# Substitutions in a minibinder against CheE

The surface this binder covered on CheE, a chemotaxis protein from Brevundimonas, was formed mainly by two helical stretches and the loop between them. Small and hydrophobic side chains lay there among arginines, glutamines and aspartates. The 73-residue minibinder met them mostly with its fourth helix and the loop leading into it.

Target sequence: MSVITWVRRKSRLASLISAPGGISVGAALKAADANLAPMRQEAMAVINDRLNTLSTIRSEDGPTDARVDRVYQASSTILDAASPFDLAHVSRAAHNLCEIADSHQYGRPFDWRVVDVHVRAMSLLMSLPTDDTAARDQVLQGLYQLAHKKGIAQKA

Starting binder: SERERKFDKELAEVLKSFDSKGKTFDEVKTLIREAYEKYGVDPKDAESFISGFEGMPDESLAKVFNFFAFLLN

Structure prediction before any mutation:
């Protein structure tokens, strides 16, 4: 995961830490480290909830542009929740979907299959054996090469 | 193009056959090479594609192949 993405999300954490009556930054970081396993379980619950949301946005009432904005919002939440080291592959997939949703031009059609592909990829990444980094790498490679394959078609 | 679409569709069926028809990885590799040859795609690209799956445990391989088949549709 890029340092730029983590830095962009840091402002939300800094806000929480600096609230009136809050604990010191050092104490908050130490407490967060001590609670990594419960925090990972909460992150997985958030990710699964947002994957369910992504699966249904296409069917919602309202204009395409507003629904694509909701895709961005759900994907951004997954990106943040999955940023910790053990979920980095999910965060990378969510980042890719964020970029696609952000590139959407208002008033233009949106390819909803892209959302379906990313939901399936992230669900798969959540289900693979913990130590199978090669399989996780291949899933991400497949997502990235979907864009490369379209680029190959353009070259032809 | 129509040829690219047919290639993707045939490749997707080959990848699915690992799980759906119980083919071995060696059998799937052979079918991948045959699909690439049938559609005139560089055999070095077939080997590059195949190399990404080498050594993957079968449980993961079935899931990843099914995902790639989904992508190709």
């Amino acid at each position: 995961m890029s340092v730029i993405t983590w830095v962009r999300r840091k402002s939300r954490l800094a806000s929480l830490i600096s609230a009136p009556g809050g604990i010191s930054v050092g104490a908050a970081l130490k407490a967060a480290d001590a609670n990594l396993a419960p925090m990972r379980q909460e992150a997985m619950a958030v990710i699964n909830d947002r994957l369910n949301t992504l699966s249904t946005i296409r069917s919602e009432d309202g204009p395409t542009d507003a629904r694509v904005d909701r895709v961005y919002q759900a994907s951004s939440t997954i990106l943040d929740a999955a940023s910790p080291f053990d979920l980095a592959h999910v965060s990378r997939a969510a980042h890719n979907l964020c970029e696609i949703a952000d590139s959407h031009q208002y008033g233009r059609p949106f390819d909803w299959r892209v959302v379906d592909v990313h939901v399936r990829a992230m669900s798969l990444l959540m289900s693979l054996p913990t130590d199978d980094t090669a399989a996780r790498d291949q899933v991400l490679q497949g997502l990235y090469q979907l864009a490369h394959k379209k680029g190959i078609a353009q070259k032809a | 193009s129509e040829r690219e679409r047919k290639f993707d569709k045939e490749l997707a069926e080959v990848l699915k056959s690992f799980d759906s028809k119980g083919k071995t990885f060696d059998e799937v590799k052979t079918l991948i090479r045959e699909a690439y040859e049938k559609y005139g795609v560089d055999p070095k690209d077939a080997e590059s594609f195949i190399s990404g799956f080498e050594g993957m445990p079968d449980e993961s391989l079935a899931k990843v192949f099914n995902f790639f088949a989904f992508l190709l549709n």

All structures and binding outcomes here were computed, and none was measured. A script chose the substitutions, applying each set to the running best. Residues numbered above 100 belong to the target, and all others to the binder.

## Round 1: F68Y+F70Y

Both positions were on helix 4. F68 rested against target Q138 and G142, while F70 lay on D116, V117 and R120 and hydrogen-bonded through its backbone to R113.

The result was a predicted gain, and this became the running best. Y68 added hydrogen bonds to Q138 and to the backbone of Q138 and G142, and reached L146. Y70 kept its contacts except D116. Giving the ring at 68 a hydroxyl beside accessible backbone plausibly helped, though the substitutions were not tested separately.

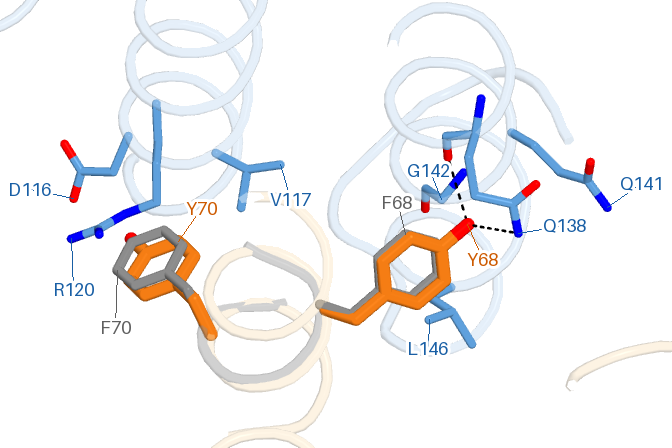
F68Y+F70Y near D116, V117, R120, Q138, G142 and L146, with old side chains gray, new ones orange and target residues blue. Dashes in these pictures mark polar contacts in a single prediction; the text follows the consensus of the predictions, so the two can differ.

## Round 2: K23L+M56I+Y68W

Loop residue K23 had no lasting contact with the target, and M56, in the loop before helix 4, touched A135 and Q138. Y68 hydrogen-bonded to Q138 and G142 and touched L146.

The modelled interface improved, and all three were carried forward. W68 kept a hydrogen bond to the Q138 backbone and spread over Q138, Q141, G142 and Q145. Glycine has no side chain, so it probably left room for the broad indole to lie against the helix. I56 settled on A134 and A135, while L23 stayed off the interface. Elsewhere, V64 gained V139 and F67 gained V117, although L71 left V117 and binder D8 lost a salt bridge to K150. The credit could not be divided.

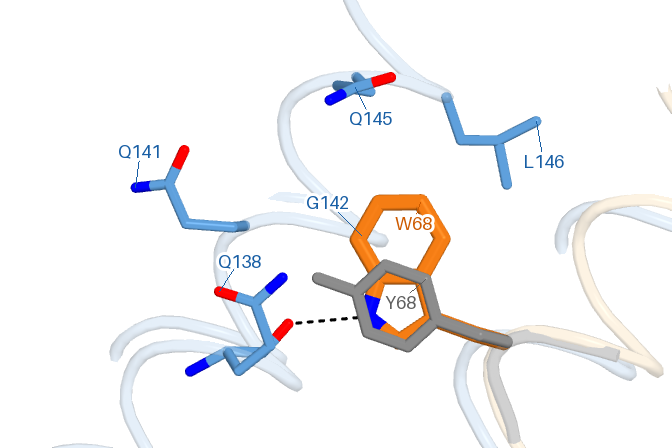
Y68W beside target Q138, Q141, G142, Q145 and L146.

## Round 3: D8L+F53I+N73Q

D8 on helix 1 only grazed target K149, and terminal N73 brushed R113. F53 on helix 3 leaned on Q138.

A large predicted loss followed. I53 still touched Q138, L8 had no regular partner, and Q73 remained marginal. However, V64 lost Q138 and V139, and W68 no longer packed against Q138. The ring at 53 may have been supporting these neighbours.

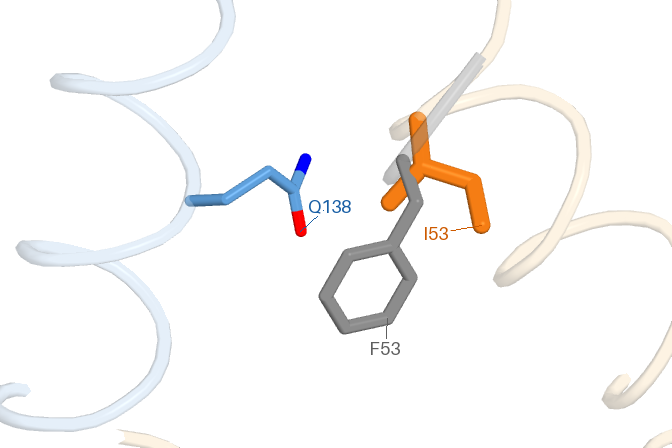
F53I next to target Q138.

## Round 4: F49M+F53I+S60M

On helix 3, F49 skimmed target Q138 and F53 sat against it. S60, on helix 4, hydrogen-bonded to D132.

The modelled interface deteriorated sharply. M60 reached L128 and P129 but could not replace the serine's hydrogen bond. M49 lost touch with the target, and I53 stayed on Q138. P57 left D132, and V64 left Q138 and V139. Losing the polar contact, the helix 3 rings, or both could have been responsible.

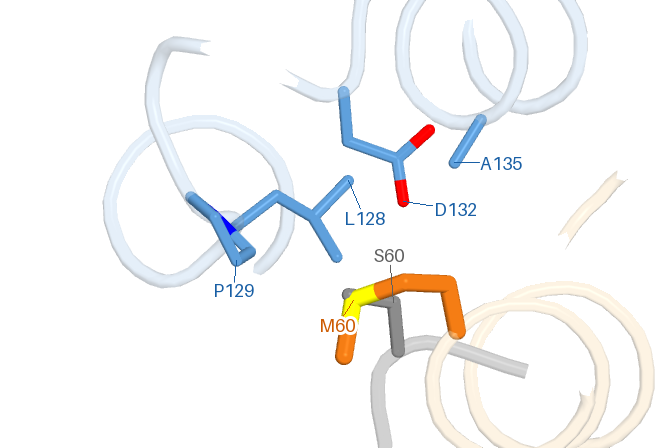
S60M among target L128, P129, D132 and A135.

## Round 5: S60K+L71V

S60 had its hydrogen bond to target D132, and L71, near the far end of helix 4, touched G142 and L146.

This pair gave a predicted loss. K60 lay along L128, P129 and D132 without forming a salt bridge, and the shorter V71 reached only G142. P57 and V64 shed the same contacts as in round 4. A long side chain at 60 may have displaced the helix, while valine seemed to underfill its site.

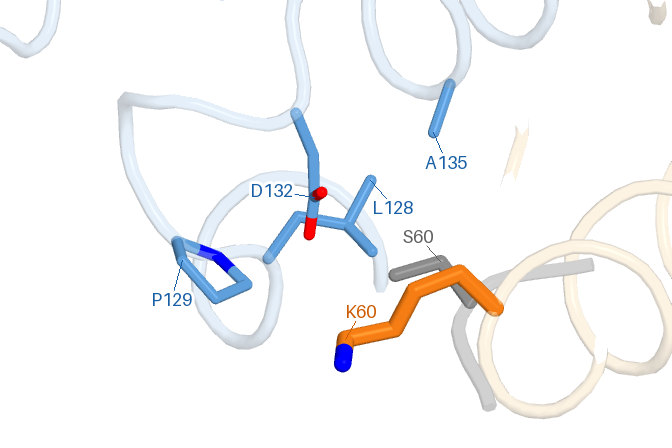
S60K with target L128, P129, D132 and A135.

## Round 6: V64F+Y70L+L71N

V64 nestled against target A135, Q138 and V139. Y70 covered V117 and R120, with a backbone hydrogen bond to R113, and L71 met G142 and L146.

The predicted loss was large, and the binder could not be placed reliably, so there were no new contacts to read. Phenylalanine may have crowded the valine's site, and asparagine put a polar amide where a hydrophobic group had been.

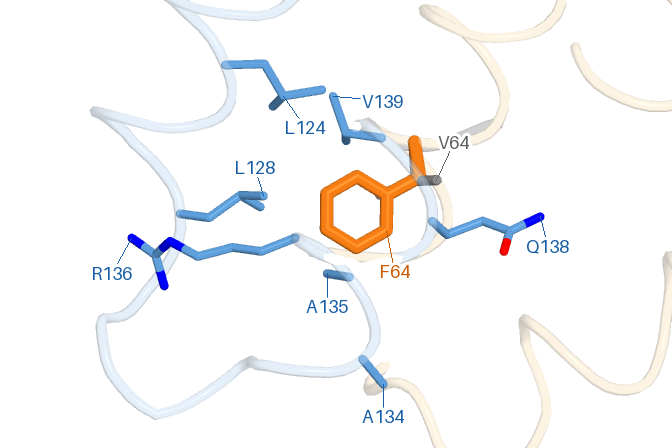
V64F, laid onto the earlier design's pose, near target L124, A135, Q138 and V139.

## Round 7: F53Q+P57N+W68T

F53 touched target Q138, and loop residue P57 touched D132. W68 covered the stretch from Q138 to Q145.

The modelled interface deteriorated severely, leaving the binding orientation uncertain. Two aromatic rings and a rigid proline had gone together, which probably cost both packing surface and loop shape.

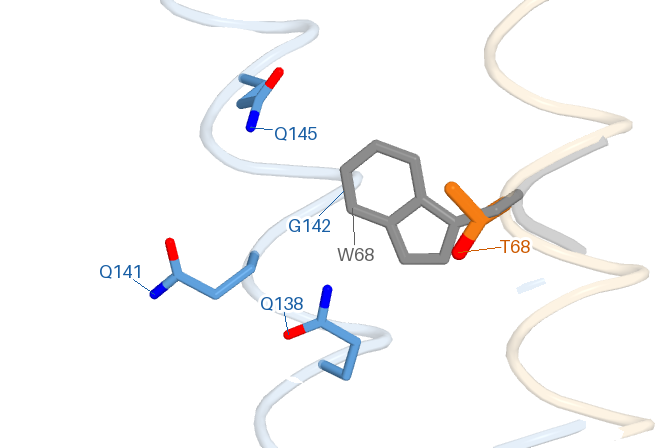
W68T, overlaid on the earlier design's pose, beside target Q138, Q141, G142 and Q145.

## Round 8: F53K+I56Y+P57H

F53 lay against target Q138, I56 against A134 and A135, and P57 against D132.

Together they produced a large predicted loss. New hydrogen bonds did form: K53 to Q138, Y56 to the A134 backbone, and H57 to D131 and, through its own backbone, D132. Yet V64 lost Q138 and V139, and W68 lost its packing against Q138. Polar contacts at the rim apparently did not make up for a looser centre.

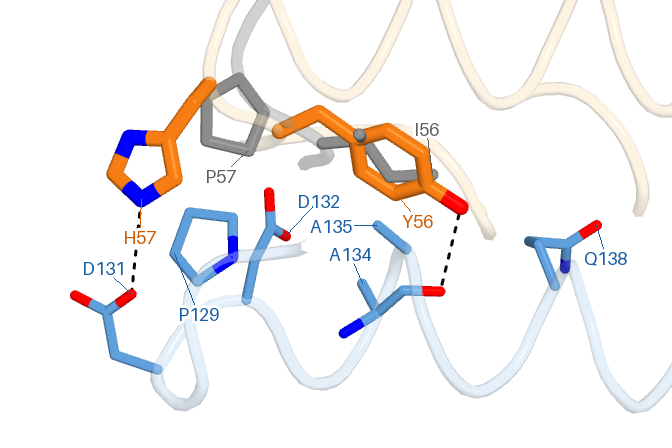
I56Y+P57H near target P129, D131, D132, A134, A135 and Q138.

## Round 9: G52A+F53A+E54R

At the end of helix 3, G52 brushed target A134 and Q138, and F53 rested on Q138. E54, in the following loop, grazed A134.

Here the modelled interface deteriorated. A52 picked up Q138, but neither A53 nor R54 held on to the target, and V64 and W68 loosened as in round 8. The added methyl at 52 was probably a poor substitute for the ring at 53.

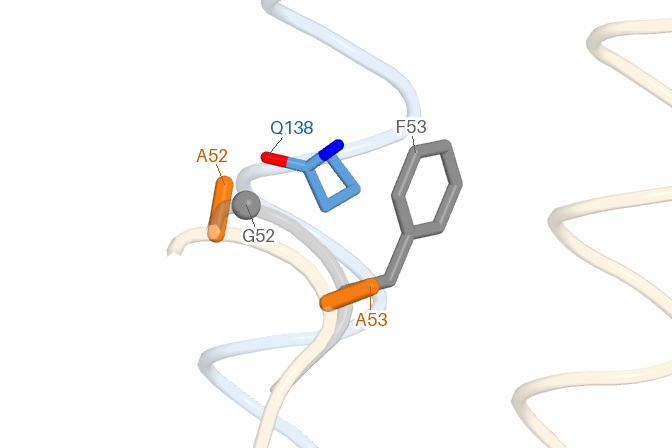
G52A+F53A beside target Q138.

## Round 10: F67L+L71F

F67 sat mid-interface, between target V117, R120, A121 and L124 on one helix and V139 and L143 on the other. One turn along, L71 touched G142 and L146.

Exchanging the two side chains brought a predicted loss. L67 no longer reached V117 or L143. F71 took these over and added A121, but gave up L146, and V64 and W68 again lost packing. The ring seemed better placed at 67, where it spanned both helices.

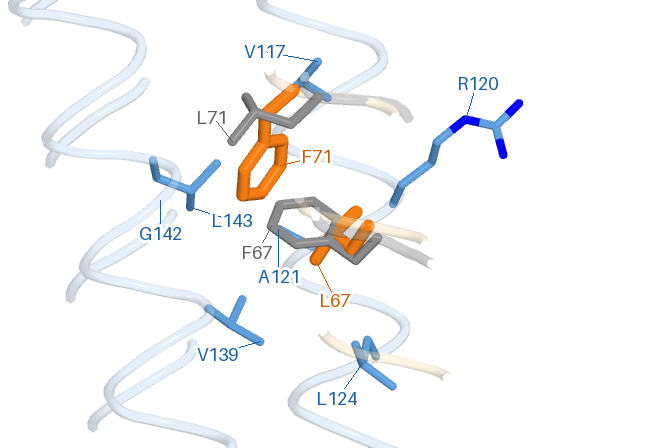
F67L+L71F among target V117, R120, A121, L124, V139, G142 and L143.

## Round 11: F53Q+S60R+Y70F

F53 touched target Q138, S60 hydrogen-bonded to D132, and Y70 lay across V117 and R120 with its backbone bonded to R113.

The outcome was a large predicted loss, even though R60 formed a salt bridge with D132 and Q53 hydrogen-bonded to Q138. F70 added D116 but lost the R113 bond. As with methionine and lysine at 60, P57 left D132 and V64 left Q138 and V139, suggesting that size mattered more there than complementary charge.

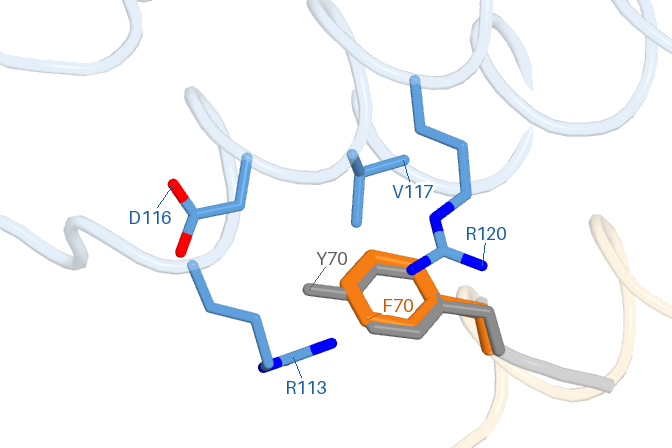
Y70F with target R113, D116, V117 and R120.

## Round 12: Y70F+N73Q

Y70 had its contacts with target R113, V117 and R120, and N73 only skimmed R113.

The modelled interface was essentially unchanged, and the running best stayed. F70 kept the backbone hydrogen bond and also leaned on R113 and D116, while Q73 remained peripheral. The hydroxyl at 70 therefore looked dispensable, which pointed to F68Y as the likelier source of the round 1 gain, and to the other substitutions in rounds 3 and 11 as the cause of those losses.

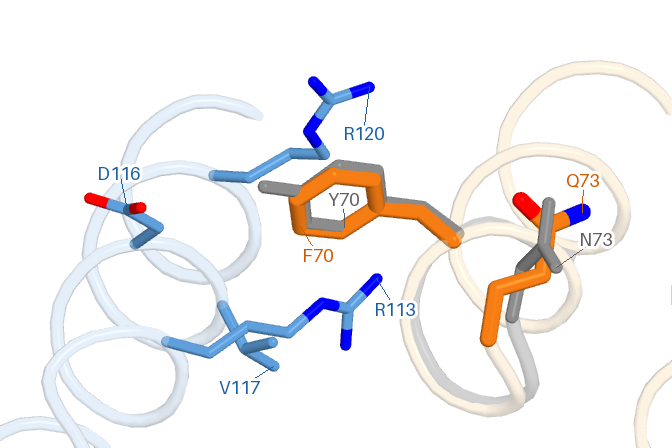
Y70F+N73Q near target R113, D116, V117 and R120.

## Round 13: F53L+V64E+W68F

F53, V64 and W68 all met target Q138. V64 also touched A135 and V139, and W68 extended over Q141, G142 and Q145.

The predicted loss was severe, with no dependable binding arrangement. Glutamate would have put a charge into a largely nonpolar site, and phenylalanine at 68 lacked the indole's hydrogen-bond donor. Either could have contributed, as could F53L.

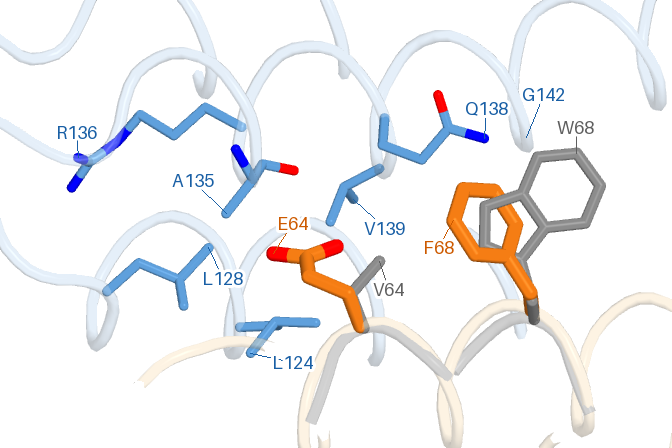
W68F+V64E, laid onto the earlier design's pose, near target L124, A135, Q138, V139 and G142.

## Round 14: D8Y+V64L

D8 made only glancing contact with target K149, while V64 fitted against A135, Q138 and V139.

The modelled interface deteriorated. Y8 stayed marginal and L64 kept the valine's partners, but F67 lost L143 and W68 lost Q145. Even one extra carbon at 64 may have lifted helix 4 a little, though D8Y could not be excluded.

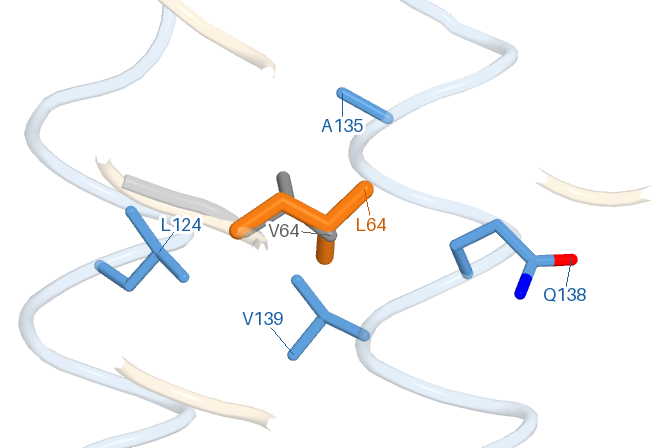
V64L among target L124, A135, Q138 and V139.

## Round 15: P57K+V64D+L71Q

P57 lay against target D132, V64 against A135, Q138 and V139, and L71 against G142 and L146.

These substitutions caused a large predicted loss, and no trustworthy complex emerged. Aspartate is close to valine in size, but burying its charge is costly. That, along with a polar group at 71, probably undermined the hydrophobic face of helix 4.

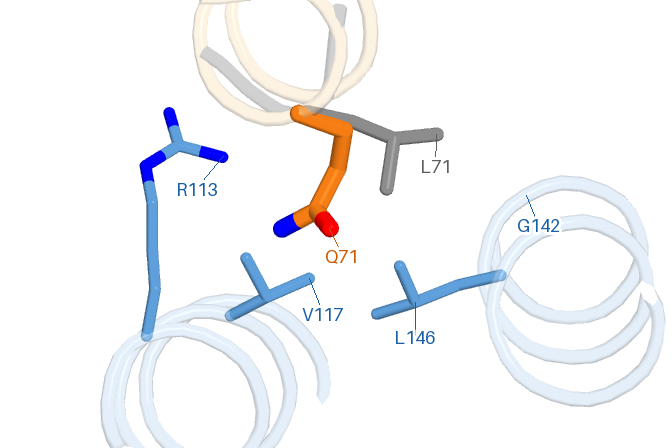
L71Q, overlaid on the earlier design's pose, near target R113, V117, G142 and L146.

## Round 16: G52K+W68Y+Y70F

G52 brushed target A134 and Q138. W68 covered Q138, Q141, G142 and Q145, and Y70 met R113, V117 and R120.

A predicted loss resulted. Y68 hydrogen-bonded to the Q138 and G142 backbone but did not cover Q141 or Q145. K52 touched Q138 and hydrogen-bonded to Q141, while F53 lost Q138 and V64 lost Q138 and V139. F70 kept the tyrosine's contacts, so the smaller ring at 68 or crowding at 52 was the likelier cause.

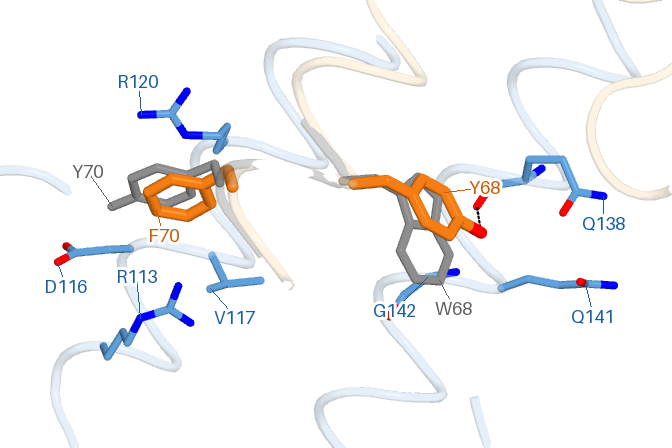
W68Y+Y70F with target R113, V117, R120, Q138, Q141 and G142.

## The overall best design

The round 2 design finished on top, carrying K23L+M56I+F68W+F70Y relative to the start. It showed a large predicted gain over the starting binder and a confidently modelled interface.

Final binder: SERERKFDKELAEVLKSFDSKGLTFDEVKTLIREAYEKYGVDPKDAESFISGFEGIPDESLAKVFNFWAYLLN

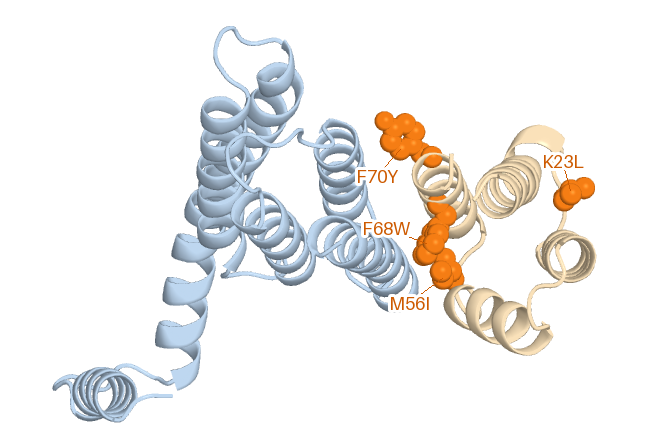
The whole final complex, with the target pale blue, the binder pale orange and side chains that differ from the start as orange spheres.

## What this target wants from a binder

The predictions favored a closely fitted hydrophobic face on helix 4. At its centre were F67, bridging the two target helices, and a small nonpolar V64 against A135, Q138 and V139. Position 68 did best with a broad aromatic that could cover G142 and hydrogen-bond to the neighbouring backbone, with tryptophan in the top design. Leucine suited 71, beside G142 and L146, and either tyrosine or phenylalanine served at 70, over V117 and R120.

Around that core, they favored F53 against Q138, a compact S60 hydrogen-bonded to D132, and I56 and P57 in the loop. Every variant that replaced F53 brought a predicted loss, though it was never changed alone, so this preference, like the others, was inferred from combinations.

The predictions argued against extra bulk or charge at 64, long side chains at 60, shorter or polar ones at 71, and giving up the rings at 53, 67 or 68. New hydrogen bonds and salt bridges at the rim did not rescue any design whose central packing had loosened.